# Nanobody designs against a Ruegeria pyrophosphatase

The target is a putative manganese-dependent inorganic pyrophosphatase from Ruegeria, possibly a single domain of it.

Target sequence: MRVSDYMTRTVVSLTRDTEILRALHLMHEHDISNAPVVDEEGTLIGILSDRDCIRGVIQGTYHSEFAGLVSDFMSGEVETVGPDDGLIEATRRLMDLPHRLYPVVAGGDLVGVISRRDIISALTEKWQWSS

Starting nanobody, numbered sequentially: QVKLEESGGGLVQAGGSLRLSCAASERISDGYPMAWFRQAPGAEREFVAVIDLRRGTTYYADSVKGRFTISRDNAKVTVYLQMNNLKREDTAVYFCAVAKVLLVPVRPKYVEYWGQGTQVTVSS

The two are predicted to dock like this:
């Protein structure tokens, strides 16, 4: 079982110049709590959570300022997996991390995302759970 | 090599409906997104709709949201685009596409396979 066999390939993504309010709207519209940030080449450059967006909005409101851009609040250190990684081993790495959704990266390029729901689907398929 | 063949295009009056079909030459994996793009004369090819075959989730361009519906058959060989309340602005050649990954908001550079296209013409 490899990550690429179960990952989601239609990926909601952000750019560093996306406004925080727009990013929050996109996450709400697509029912996601975090999203990868990519550059013009499709290279993964960060990750942003809805919590980061809320923080930006509150900070802007308090200081009577524009809420900011994705690049102002994104995390540049991103936990990722590779498409050829073993799914079980990747799951062990990700179990204690805070995000529901993790980027799948090959050669710096974003090629998909893997979520807890993707992992659950893979496990139930493989083990044919009767209950 | 996957080959994509679109059908169902034609001439229709504004306010009318058409249903486009895209048949793939072989089964497409559930994980691979399938999409519709369109190109009006003198314009760049633009995204219309995508369906994620594994999740069944759909994404639409703002210009078609609420009027167009992308769907698939159970065999995963055919994807459909139901186009309702058609407008003159919808006149274009419509292309079926398959990609290894599609980033939403969609950019066409990741499309792996294109169909040859089917003409949709909306008259007043």
């Amino acid at each position: 079982m490899r990550v690429s066999d179960y990952m989601t390939r239609t990926v909601v993504s952000l750019t560093r110049d996306t406004e925080i309010l727009r990013a929050l709207h996109l996450m709400h519209e697509h029912d996601i709590s975090n999203a990868p940030v990519v550059d013009e080449e499709g290279t993964l450059i960060g990750i942003l959570s809805d919590r980061d967006c809320i923080r930006g909005v509150i900070q802007g409101t308090y200081h009577s300022e524009f809420a900011g851009l994705v690049s102002d609040f994104m995390s540049g250190e991103v936990e990722t997996v590779g498409p050829d990684d073993g799914l079980i081993e990747a799951t062990r790495r990700l179990m204690d991390l805070p995000h529901r959704l993790y980027p799948v990266v090959a050669g710096g390029d974003l090629v998909g995302v893997i979520s807890r729901r993707d992992i659950i689907s893979a496990l139930t398929e493989k083990w044919q759970w009767s209950s | 090599q996957v080959k994509l063949e679109e059908s169902g295009g034609g001439l229709v009056q504004a306010g009318g409906s058409l249903r486009l079909s895209c048949a793939a030459s072989e089964r497409i994996s559930d994980g691979y997104p399938m999409a519709w793009f369109r190109q009006a004369p003198g314009a760049e090819r633009e995204f219309v709709a995508v369906i994620d075959l594994r999740r069944g989730t759909t994404y639409y361009a703002d210009s078609v949201k609420g009027r167009f519906t992308i769907s698939r058959d159970n065999a995963k060989v055919t994807v459909y685009l139901q186009m309702n309340n058609l407008k003159r602005e919808d006149t274009a050649v419509y292309f079926c596409a398959v990609a290894k990954v599609l980033l939403v908001p969609v950019r066409p550079k990741y499309v792996e396979y294109w169909g040859q296209g089917t003409q949709v013409t909306v008259s007043s």

Every structure and binding outcome here comes from prediction, and nothing is measured.

## P33->W / D52->N / Y59->R / V101->G

Binder P33 packs against target R9, Y59 against target T10, V12 and H30, and V101 against target R9 and V111. Binder D52 grazes target T8 and T10. The design is predicted to bind far worse and has no reliable pose. With all three CDR loops altered, no single replacement can be blamed.

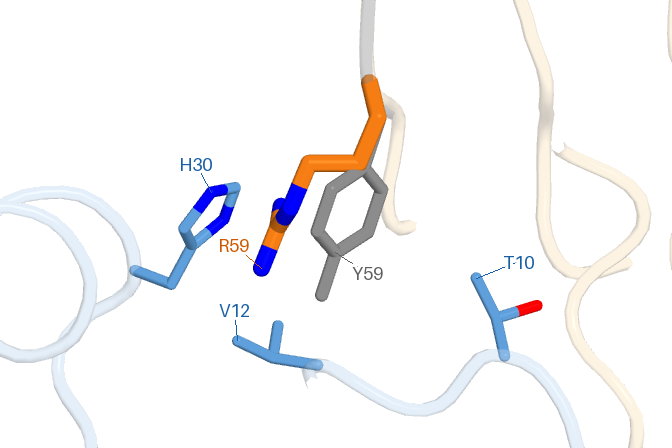
Y59->R, overlaid on the parent pose near target T10, V12 and H30, with the old side chain gray, the new orange and target residues blue. Throughout, dashed lines are the polar contacts of just the one model drawn; the text follows the consensus of the predictions, so the two can differ.

## D52->L

Binder D52, in CDR2, only brushes target T8 and T10. Leucine is predicted to destabilize the complex severely. No dependable pose emerges, which suggests that the small, polar aspartate matters more than its sparse contacts imply, perhaps by shaping the loop.

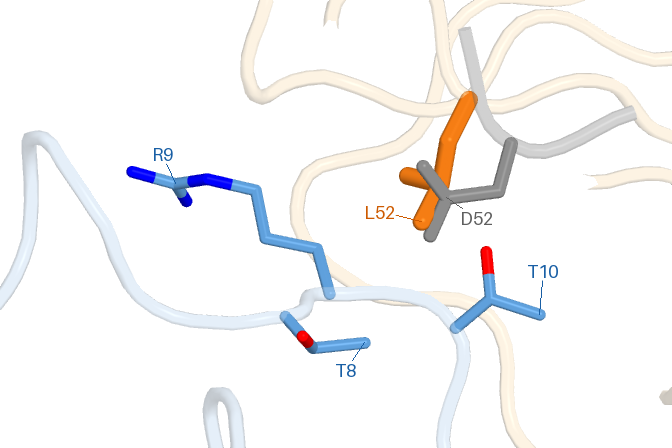
D52->L beside target T8, R9 and T10.

## D52->Q / L102->G

Binder D52 is replaced together with CDR3 residue L102, whose backbone hydrogen-bonds to that of target R9 and V11. The pair is predicted to impair binding greatly. The pose is again uncertain. Glutamine may be too long, or glycine may loosen the paired backbone.

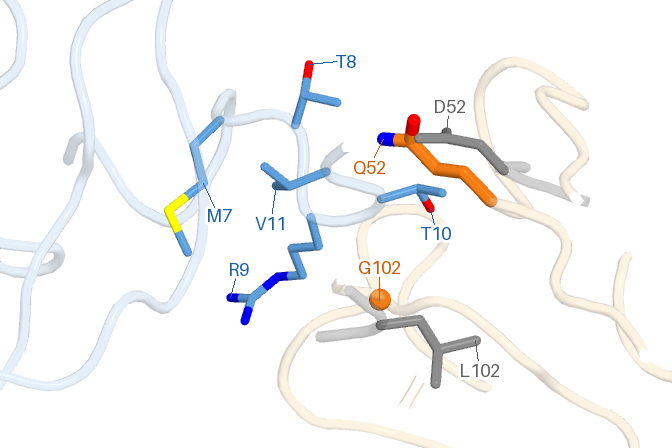
L102->G and D52->Q along target M7 through V11.

## G31->R / P33->L / V50->L / Y59->F

Binder G31 grazes target R9, P33 packs on it, V50 rests on target T10, and Y59 covers target T10, V12 and H30. This design is inferior by the score.

Binder R31 gains a salt bridge to target D5 and a backbone hydrogen bond to target R9, but brings positive charge near that arginine. Both leucines keep the old packing, while F59 loses target V12 and Y32 loses target R9. Binder D62 also approaches the like-charged target E29. These costs may outweigh the new bonds.

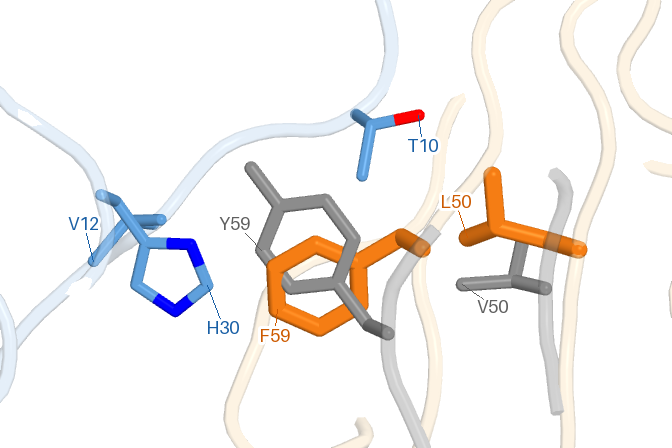
Y59->F and V50->L near target T10, V12 and H30.

## R55->N / L103->V / P105->T / Y110->L

Binder R55 forms a salt bridge with target D118, and L103 packs on target V11, V38 and L110. Binder P105 skims target S13, and Y110 hydrogen-bonds to the backbone of target E41. Together the replacements are predicted to diminish binding sharply. No trustworthy pose remains, possibly because a charge pair, a hydroxyl and hydrophobic bulk go at once.

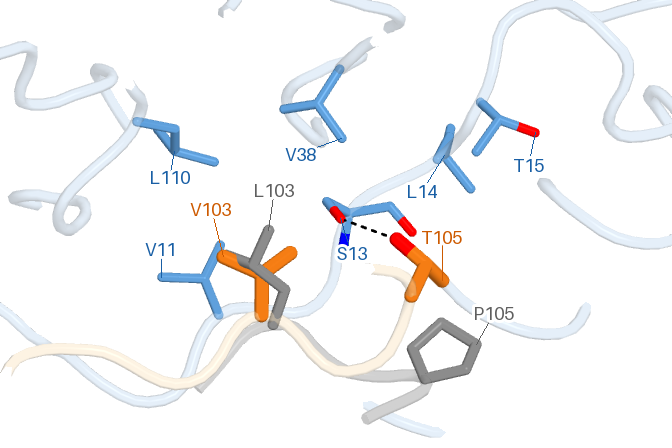
L103->V and P105->T near target V11, S13, L14, T15, V38 and L110.

## G31->S

Binder G31, in CDR1, makes only marginal contact with target R9. Predicted binding is essentially unchanged, and the starting sequence stays the parent. Serine is just as peripheral, so it probably has little to add.

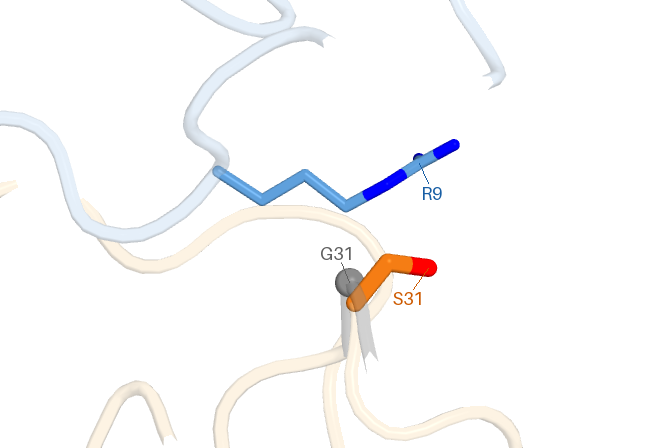
G31->S next to target R9.

## Y59->I / L103->F

Binder Y59 lies over target T10, V12 and H30, while L103 meets target V11, V38 and L110. The pair is predicted to improve binding and becomes the parent sequence.

Binder I59 keeps only target H30, and D62 nears target E29. Binder F103 packs on target V38, G42 and L110. A flat ring may suit the space beside a glycine, though neither replacement is tested alone.

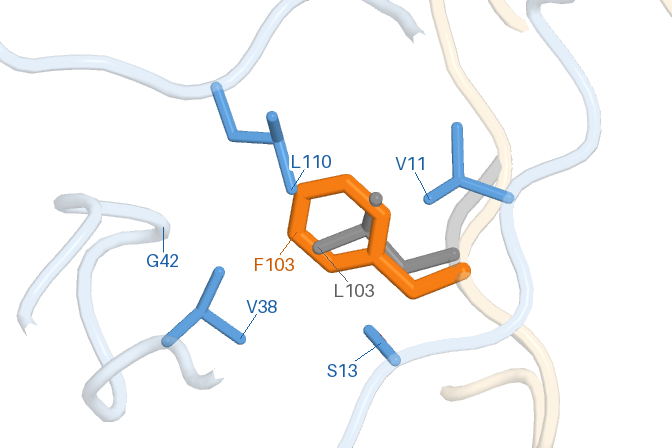
L103->F among target V11, S13, V38, G42 and L110.

## I59->L / R107->Y

Binder I59 packs on target H30, and R107 lightly touches target T15 and D39. The design is predicted to bind worse. Binder L59 still meets target H30, Y107 finds no lasting partner, and other residues gain contacts, so the interface offers no clear explanation.

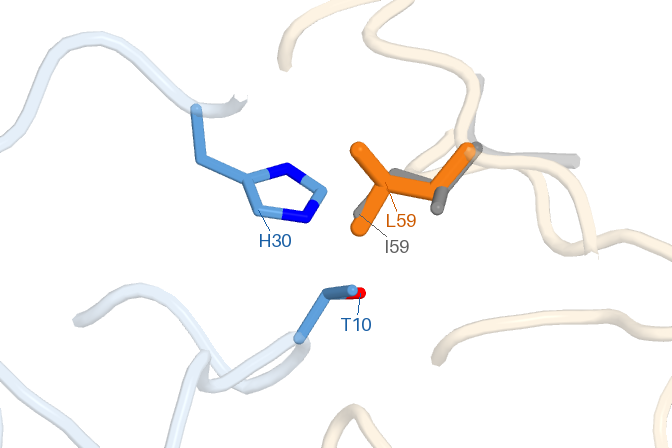
I59->L near target T10 and H30.

## Y32->L / L102->F / F103->Y / V104->G

Binder Y32 packs on target R9, and F103 on target V38, G42 and L110. The backbones of binder L102 and V104 pair with target R9, V11 and S13. The combination is predicted to destabilize the complex.

Backbone hydrogen bonds to these residues persist, but binder L32 hardly reaches target R9 and Y103 loses target V38. Lost packing and a more flexible CDR3 may offset the contacts gained in CDR2.

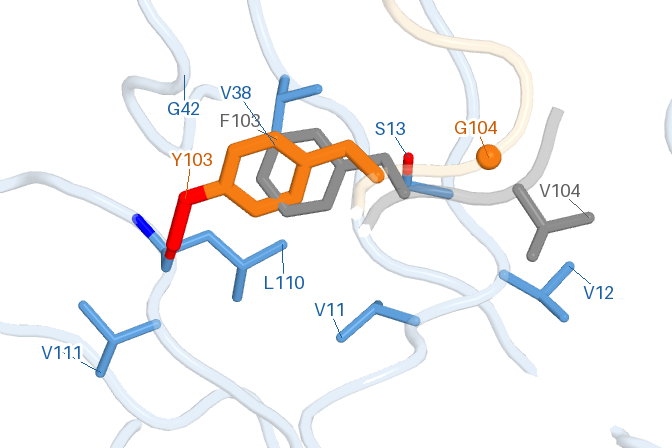
F103->Y and V104->G near target V11, V12, S13, V38, G42, L110 and V111.

## V104->P

Binder V104 makes backbone hydrogen bonds with target V11 and S13. Proline is predicted to boost binding and joins the parent sequence.

Lacking an amide hydrogen, binder P104 gives up the bond to target V11, yet it holds target S13. Binder I59 shifts from target H30 onto T10 and V12, F103 reaches target V11, and D62 leaves target E29. The ring may preset CDR3 in a shape that seats the nanobody better.

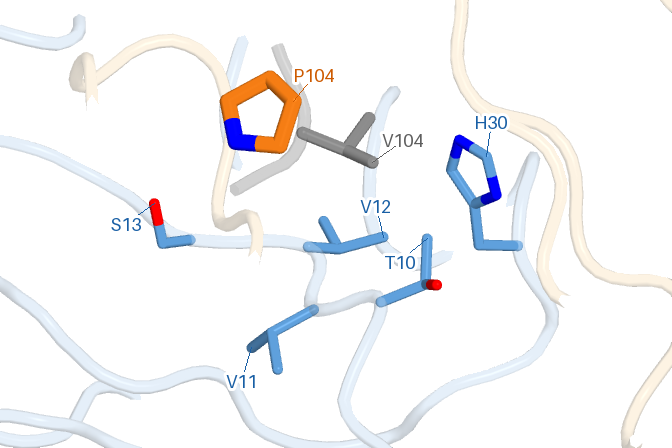
V104->P near target T10 through S13 and H30.

## V50->I / D52->E / R54->Y / R107->M

Binder V50 and D52 pack on target T10, with D52 also hydrogen-bonding to it. Binder R54 bonds to the backbone of target D5, and R107 grazes target E40. The design is far inferior by the score. Its pose is unresolved, as with every other replacement of D52. Even with the charge kept, a longer side chain may not fit, although the accompanying changes could be responsible.

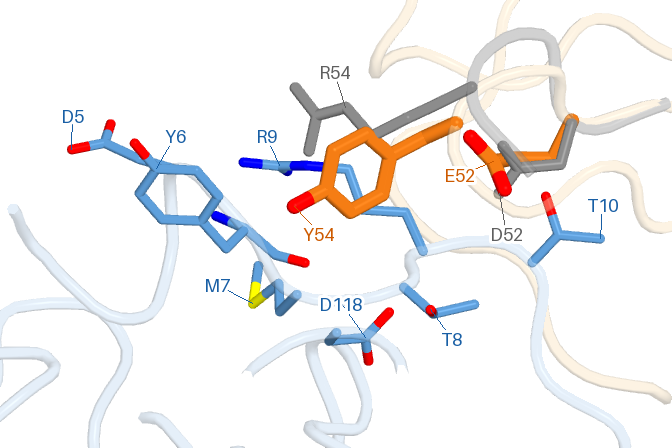
D52->E and R54->Y, overlaid on the parent pose near target D5 through T10 and D118.

## P105->V

Binder P105 sits at the fringe of target S13 and T15. Valine is predicted to impair binding severely.

Binder V105 adds only a faint contact with target V38, while P104 loses its bonds to target S13 and V106 leaves target V38. New contacts with target R9 and E41 do not compensate. Proline here probably holds its neighbors in place.

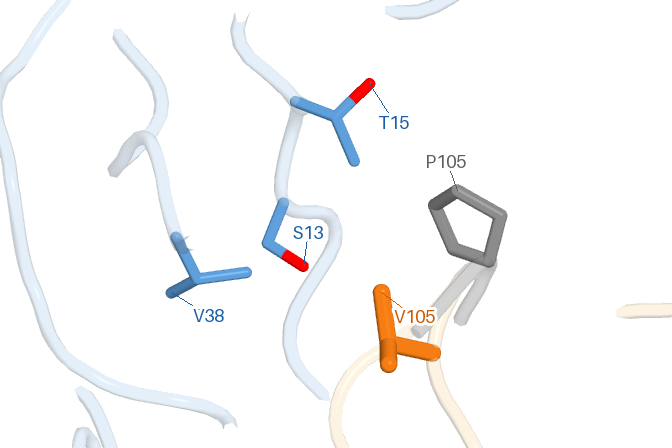
P105->V beside target S13, T15 and V38.

## G31->A / T57->N / L102->M / P105->L

Binder G31 grazes target R9, T57 has no stable partner, L102 pairs with the backbone of target R9 and V11, and P105 skims target S13 and T15. This design is predicted to bind much worse.

Contacts at the first three positions are unchanged, but binder F103 and P104 lose their hydrogen bonds to target S13. The resemblance to P105->V points toward the missing proline.

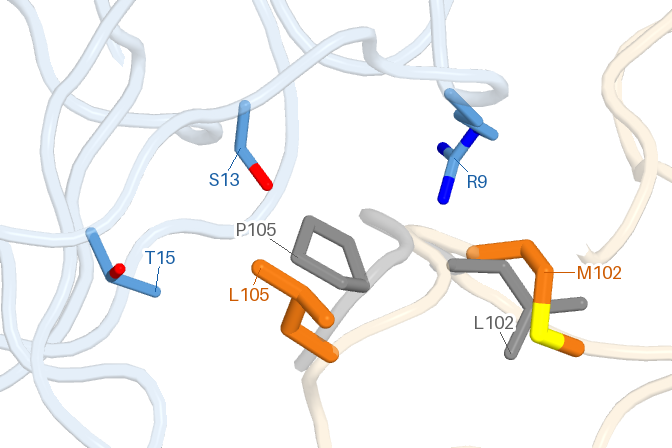
L102->M and P105->L near target R9, S13 and T15.

## R55->K / T57->S / L102->F / P104->T

Binder R55 bridges to target D118 but also lies against the positive target R117, and T57 makes no lasting contact. The backbones of binder L102 and P104 bond to target R9, V11 and S13. The set is predicted to stabilize the complex and becomes the parent sequence.

Binder K55 keeps the salt bridge, clears target R117 and bonds to the backbone of target Y6. Binder S57 hydrogen-bonds to target T10 as D52 switches to the backbone of target R9. Binder F102 preserves its pairing, while T104 restores the bond to target V11 and holds target S13 through both backbone and hydroxyl. Less repulsion and better hydrogen bonding plausibly share the credit.

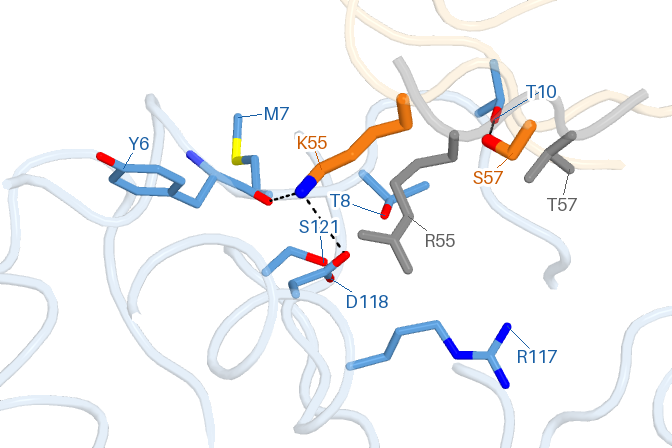
R55->K and T57->S near target Y6, M7, T8, T10, R117, D118 and S121.

## P33->N / F103->W

Binder P33 packs on target R9 and T10, and F103 on target V11, V38, G42 and L110. The replacements are predicted to diminish binding.

Binder N33 bonds to the backbone of target R9, but K100 and V101 lose their hold on that residue. Binder W103 keeps only target V38 and G42, suggesting that tryptophan may be too large to settle in.

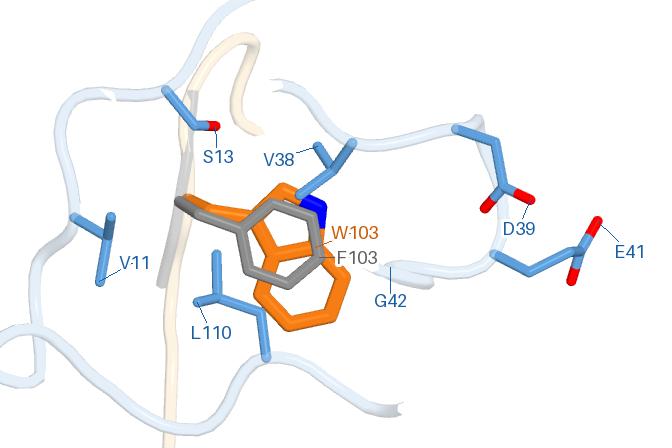
F103->W near target V11, S13, V38, D39, E41, G42 and L110.

## F103->L / T104->V

Both positions return to their starting residues. Binder F103 spans target V11, V38, G42 and L110, and T104 bonds to target V11 and S13. The design is predicted to bind far worse.

Binder L103 misses target V38 and G42, and V104 keeps backbone bonds but has no hydroxyl. Binder D52 and S57 also lose contacts with target R9 and T10, so the disturbance appears to reach CDR2.

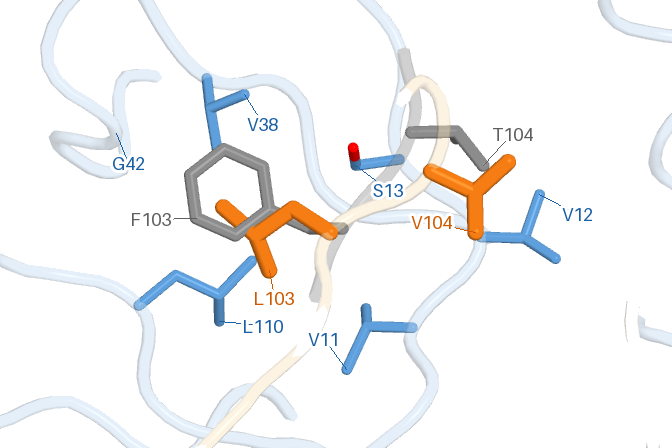
F103->L and T104->V near target V11, V12, S13, V38, G42 and L110.

## T104->N

Binder T104 pairs with the backbone of target V11 and hydrogen-bonds to target S13. Asparagine is predicted to destabilize the complex greatly.

Binder N104 retains target S13 but loses target V11. Proline fared well without that bond, so the likelier problem is that asparagine offers neither proline's rigidity nor threonine's preference for an extended backbone.

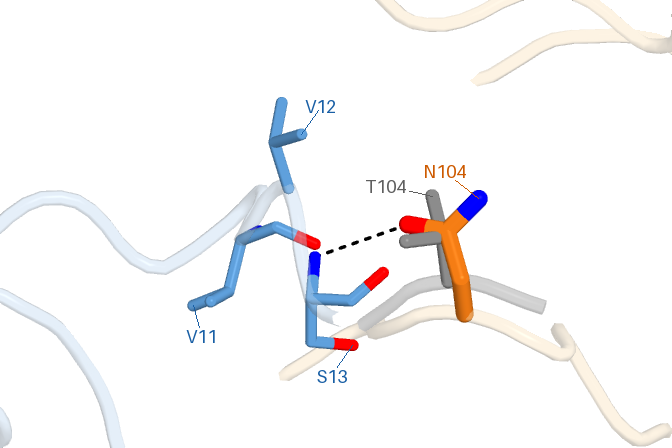
T104->N beside target V11, V12 and S13.

## The best design and what the target favors

The best design carries R55->K / T57->S / Y59->I / L102->F / L103->F / V104->T. It is predicted to bind far better than the start, with a confidently modelled interface.

Final sequence: QVKLEESGGGLVQAGGSLRLSCAASERISDGYPMAWFRQAPGAEREFVAVIDLRKGSTIYADSVKGRFTISRDNAKVTVYLQMNNLKREDTAVYFCAVAKVFFTPVRPKYVEYWGQGTQVTVSS

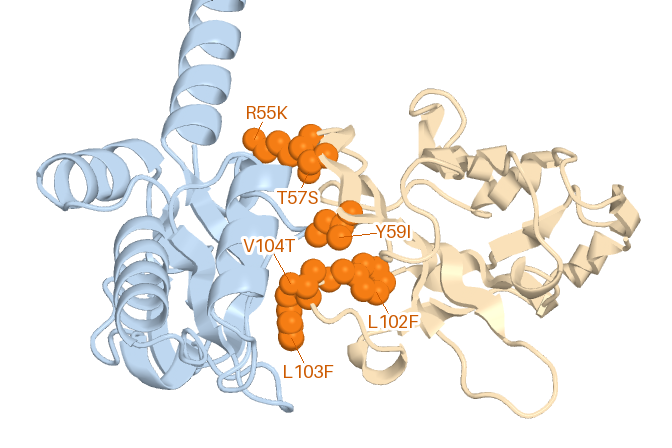
The final complex, with the target pale blue, the binder pale orange and side chains that differ from the start as orange spheres.

The predictions favor a binder that follows the target loop from R9 to S13, pairing with its backbone through CDR3 positions 102 and 104. Threonine at binder 104 adds a hydroxyl bond, and proline at 105 appears to brace the loop. Phenylalanine at binder 103 covers target V11, V38, G42 and L110 more fully than the leucine, tyrosine or tryptophan variants do.

Around target R9 and T10, the favored binder has packing from Y32, P33, V50, I59 and V101, with short polar side chains at D52 and S57. Binder K55 pairs with target D118 while staying clear of target R117, and framework residues D62 and K65 form salt bridges with target R22 and E29.

The predictions argue most clearly against replacing binder D52 or P105, or putting asparagine at 104, and more tentatively against introducing glycine into CDR3.